Client: What is the target, and where does the binder sit?

Consultant: It is 3-deoxy-manno-octulosonate cytidylyltransferase, which activates a sugar for bacterial lipopolysaccharide synthesis. The binder, a nanobody, sits against a loop near the target's N-terminus and the neighbouring helices. The structures and binding effects here are computed, so treat them as plausible estimates rather than measurements.

Client: These are the sequences, each numbered sequentially, without antibody numbering.

Target: MPQAVVVIPARWASKRFPGKVLAPLAGRPLVLHACGIASRARTVRRVIVATDDDRVRHAVEEAGFEAAMTAPDHPSGTDRVAEVARGLEEAIVIGLQADEPFLEPGDLDALASAVAAPGGPRLATLAAPLRGREAWLDPNAVKVAAAADGRALYFSRAPIPYVRRGGLLEQPPAGGPPACARLHVGVYAWRREALLEFAGLPPSPLEKAEGLEQLRALEAGWRVLVLPASGRPMGVDTPEDLERAEREFGRTTGTGPR

Starting nanobody: QVQLQESGGGLVQAGGSLRLSCAVSGITGPVEFYYWYRQAPGKQRELVAIIAKKGITIYADSAKGRFTISRDNTKNTVYLQMDNLKPEDTAVYYCNAAVSLRAYWGQGTQVTVSS

Each variant is compared with the parent, the best design so far. What does F33Y do in CDR1?

Consultant: It is expected to give a stronger binder, and becomes the parent. Either ring rests against target Pro29. Elsewhere, binder Tyr35 gains a hydrogen bond to the target's Gly27 backbone, and binder Ile58 reaches target Ala59, so the benefit may come from a subtle reseating.

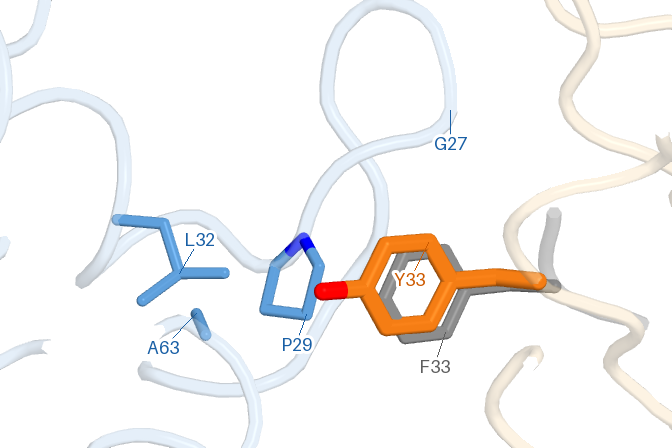
F33Y near target Gly27 and Pro29, with the old side chain gray, the new one orange and target residues blue. In every panel, a dashed line is a polar contact in that particular model; only those that persist from model to model count as bonds in the text.

Client: What about E32P/A103H, in CDR1 and CDR3?

Consultant: Expect a much weaker binder. In the parent, Glu32 has no steady contact and Ala103 lies against target Ala26; the variant cannot be placed reliably. Proline might distort CDR1, or histidine crowd the target's loop, but their effects can't be separated.

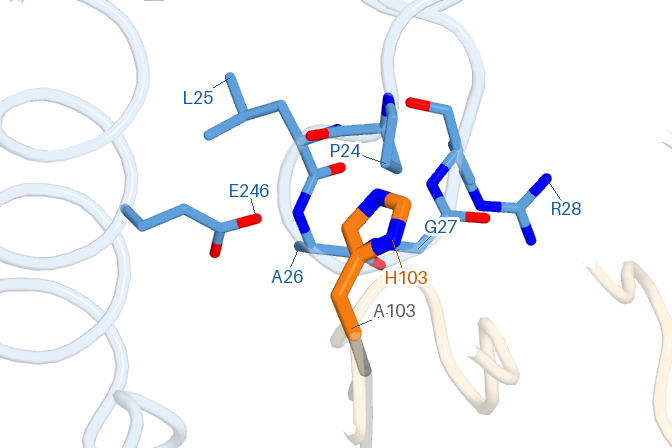
A103H laid onto the parent's pose, beside target residues Pro24 to Arg28.

Client: And I58L, in CDR2?

Consultant: This is predicted to be a far weaker binder. Ile58 nestles against target Leu22, Arg55 and Ala59, whereas leucine leaves the docking uncertain. Both are hydrophobic, so the position of the branch may matter in this parent.

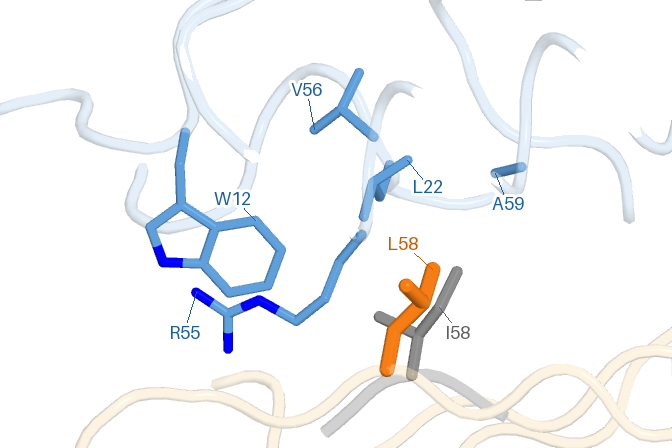
I58L with target Trp12, Leu22, Arg55 and Ala59.

Client: How does I58N compare?

Consultant: It is also expected to be a much weaker binder than the parent, with no dependable placement. A polar amide probably covers target Leu22 and Ala59 poorly.

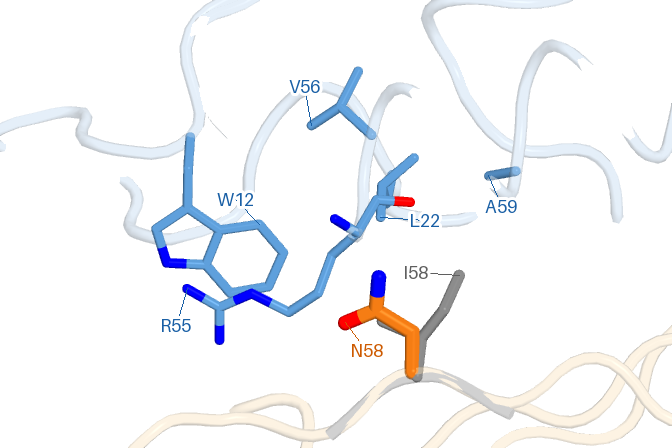
I58N laid onto the parent's pose, with target Leu22, Arg55 and Ala59.

Client: What happens with Y35F/A103L, in CDR1 and CDR3?

Consultant: The prediction is a far weaker binder, without a settled position. Tyr35 lies against target Pro24 and hydrogen-bonds to the Gly27 backbone through a hydroxyl that phenylalanine lacks. Leucine also adds bulk beside target Ala26, so either change could be responsible.

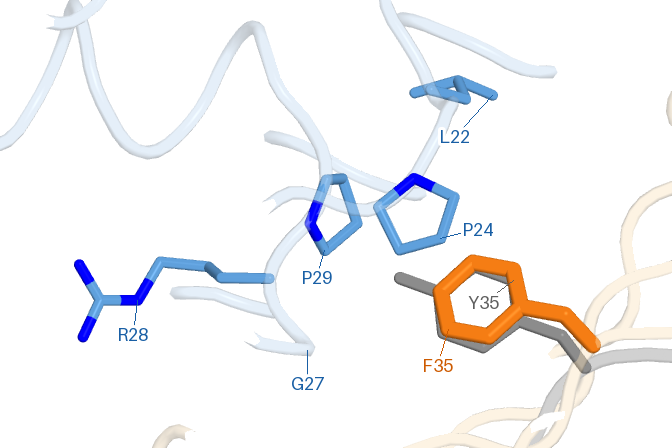
Y35F with target Leu22, Pro24 and Gly27.

Client: What does A52L do in CDR2?

Consultant: It should make a stronger binder, by the prediction, and is carried forward. Alanine touches only target Glu62; leucine also reaches Ala59, and the binder's Lys53 backbone gains a hydrogen bond to Glu62. Fuller coverage of this helix seems to outweigh losing the Tyr35 bond to target Gly27 and the Ile58 contact with target Ala59.

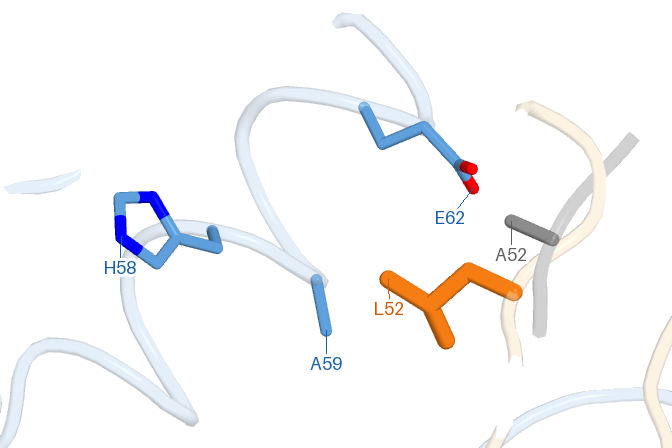
A52L with target His58, Ala59 and Glu62.

Client: And nearby, K54N?

Consultant: A much weaker binder is expected. Lys54 lies along target Glu62 and hydrogen-bonds to it through its backbone; with asparagine, no trustworthy complex emerges. Asparagine still has that backbone group, so lysine's length or positive charge may be what suits the glutamate.

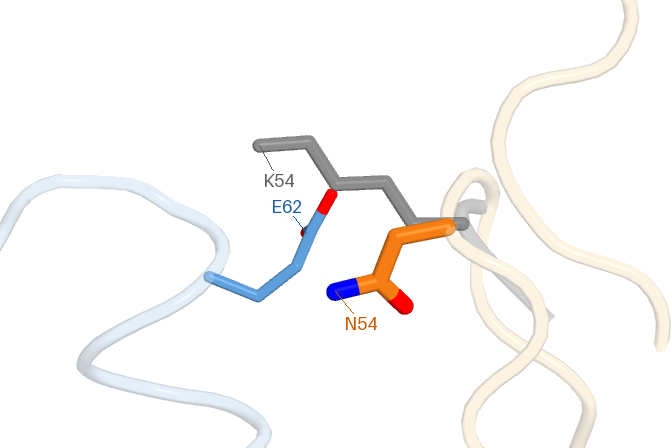
K54N beside target Glu62.

Client: What about L101R/R102K, in CDR3?

Consultant: The pair is expected to be a stronger binder and becomes the parent, though the contacts don't explain why. Arg101 grazes target Ala26 and Gly27 as leucine does, and brushes Pro257 too. Lys102 merely skims Ala26 and Gly27, giving up arginine's hydrogen bonds to the target's Thr255 and Gly256 backbone.

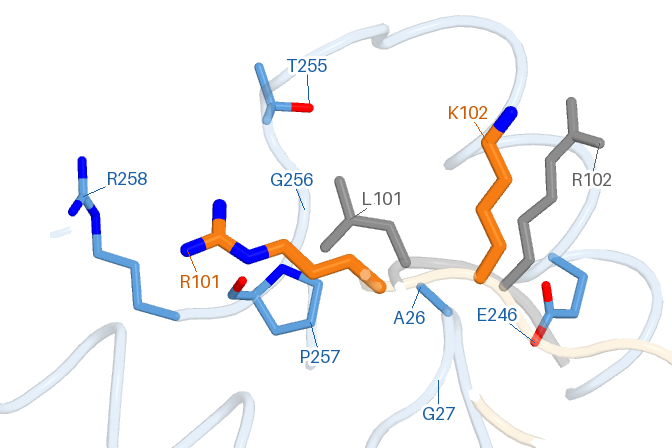
L101R/R102K with target Ala26, Gly27 and Thr255 to Arg258.

Client: How does A98P/A103E fare, in the same loop?

Consultant: It comes out as a far weaker binder in the prediction, with no reliable docking. Both alanines sit near target Gly27, and Ala103 also grazes Ala26 and Glu246. Proline could bend CDR3, or target Glu246 could repel the new glutamate; neither is tested alone.

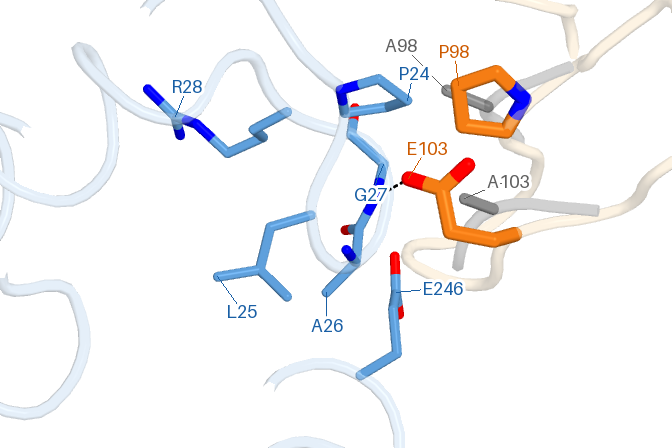
A98P/A103E with target Ala26, Gly27 and Glu246.

Client: What if Y33F restores the original residue?

Consultant: That is expected to be a much weaker binder. Phenylalanine keeps the contact with target Pro29 and even adds Arg28, so the contacts offer no explanation. Still, both comparisons at this position favor tyrosine.

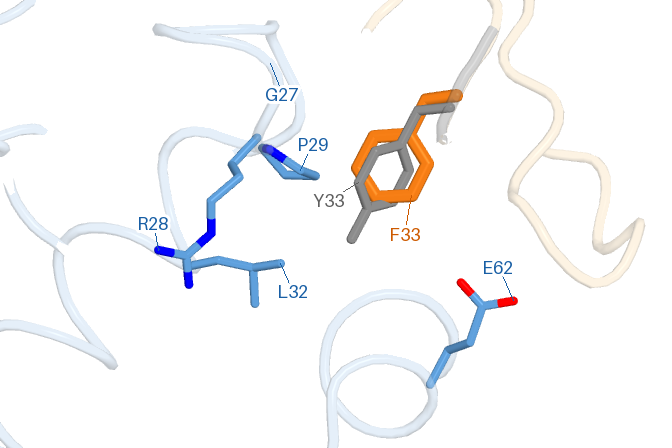
Y33F with target Gly27, Arg28 and Pro29.

Client: And L52I/R101L, in CDR2 and CDR3?

Consultant: Together they give a far weaker predicted binder. Ile52 keeps target Glu62 but loses Ala59, and binder Lys54 loses its contact and hydrogen bond with Glu62. Leu101 settles against target Arg28 in place of arginine's glancing contacts. A loosened hold on the helix is a plausible cause, though neither change is isolated.

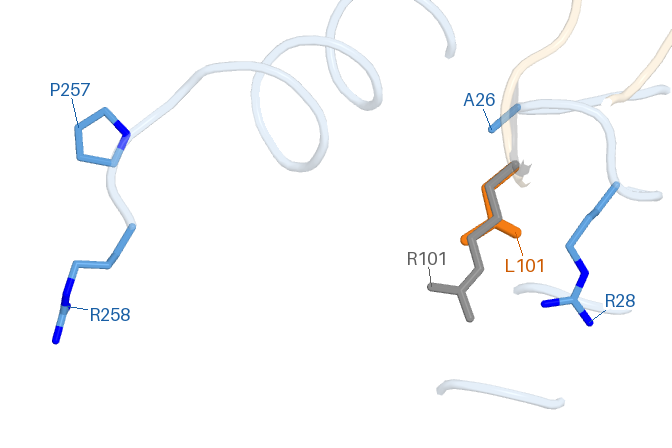
R101L with target Ala26, Arg28 and Pro257.

Client: What does K102R/A103N do in CDR3?

Consultant: This variant is expected to be a much stronger binder, and it is the new parent. Where Ala103 only brushes the target, Asn103 lies against Pro24 and hydrogen-bonds to the backbone of Leu25, Ala26 and Gly27. Arg102, like lysine, makes only light contact. An amide suits exposed backbone, so asparagine is the likelier contributor, but the changes come together.

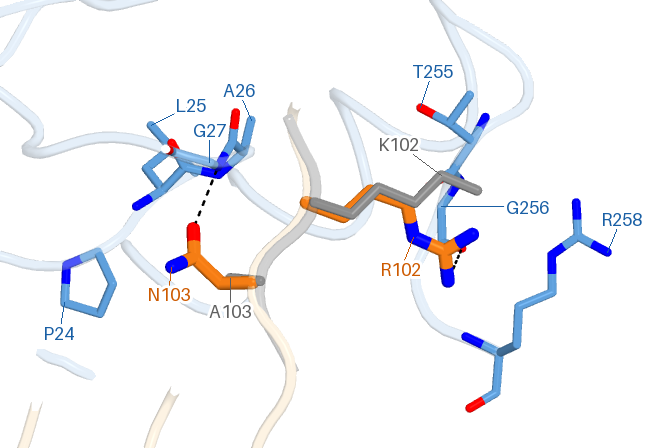
K102R/A103N with target Pro24 to Gly27 and Thr255.

Client: What about I58L on this parent?

Consultant: Here it is expected to be about as strong a binder, and Ile58 stays. Leucine keeps target Arg55 and trades Trp12 and Leu22 for His58, while binder Tyr35 loses a hydrogen bond to the target's Leu22 backbone. Unlike before, the swap is tolerated, perhaps because other contacts now hold the nanobody in place.

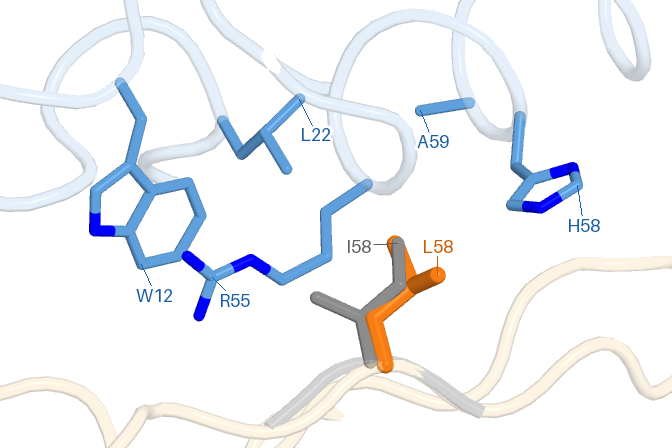
I58L with target Trp12, Leu22, Arg55 and His58.

Client: And I58Y?

Consultant: The expectation is a far weaker binder, whose placement is unresolved. Tyrosine's ring may be too large for the space isoleucine fills among target Trp12, Leu22 and Arg55.

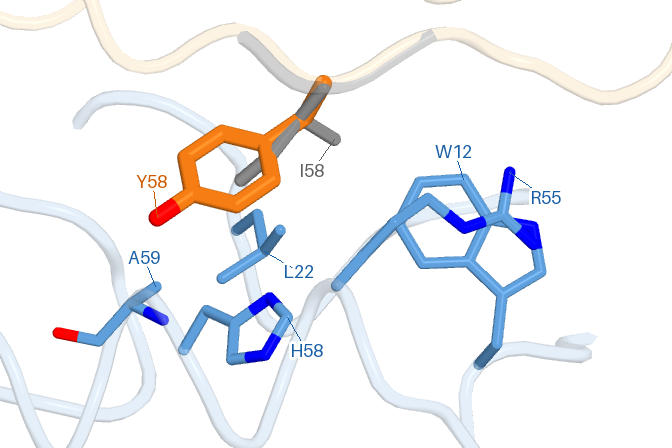
I58Y with target Trp12, Leu22 and Arg55.

Client: Which design is best overall?

Consultant: The K102R/A103N variant, expected to be a much stronger binder than the start, with a confidently modelled interface. Because position 102 returns to arginine, its net changes are F33Y/A52L/L101R/A103N.

Final nanobody: QVQLQESGGGLVQAGGSLRLSCAVSGITGPVEYYYWYRQAPGKQRELVAIILKKGITIYADSAKGRFTISRDNTKNTVYLQMDNLKPEDTAVYYCNAAVSRRNYWGQGTQVTVSS

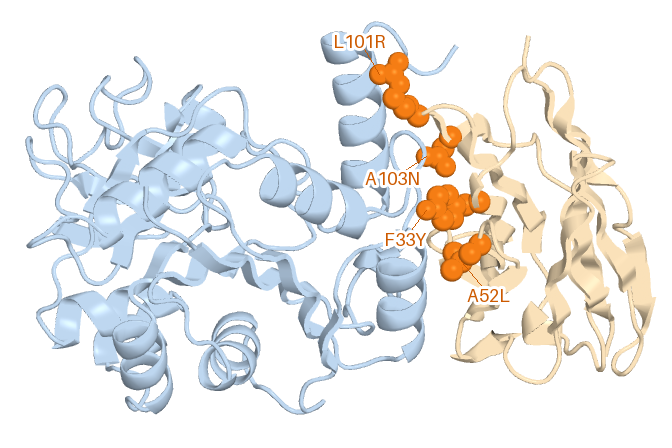
The final complex, target pale blue and binder pale orange, with side chains that differ from the start as orange spheres.

Client: So what does this target want from a binder?

Consultant: Along the target's loop, the predictions favor aromatic rings against prolines: binder Tyr33 at Pro29, and Tyr35, Tyr37 and Trp105 around Pro24. They also favor hydrogen bonds to that loop's backbone, from binder Tyr35 and Asn103.

At the target's helix, they favor binder Leu52 over Ala59 and Glu62, with Lys54 alongside Glu62. Binder position 58 suits a medium-sized aliphatic side chain, most dependably isoleucine, and binder Asp61 keeps its starting salt bridge with target Arg55.

In the binder, they argue against phenylalanine at 33, asparagine at 54, and asparagine or tyrosine at 58. Proline at 32 or 98, phenylalanine at 35, isoleucine at 52, and histidine, leucine or glutamate at 103 are less certain liabilities, since each appears only alongside another change.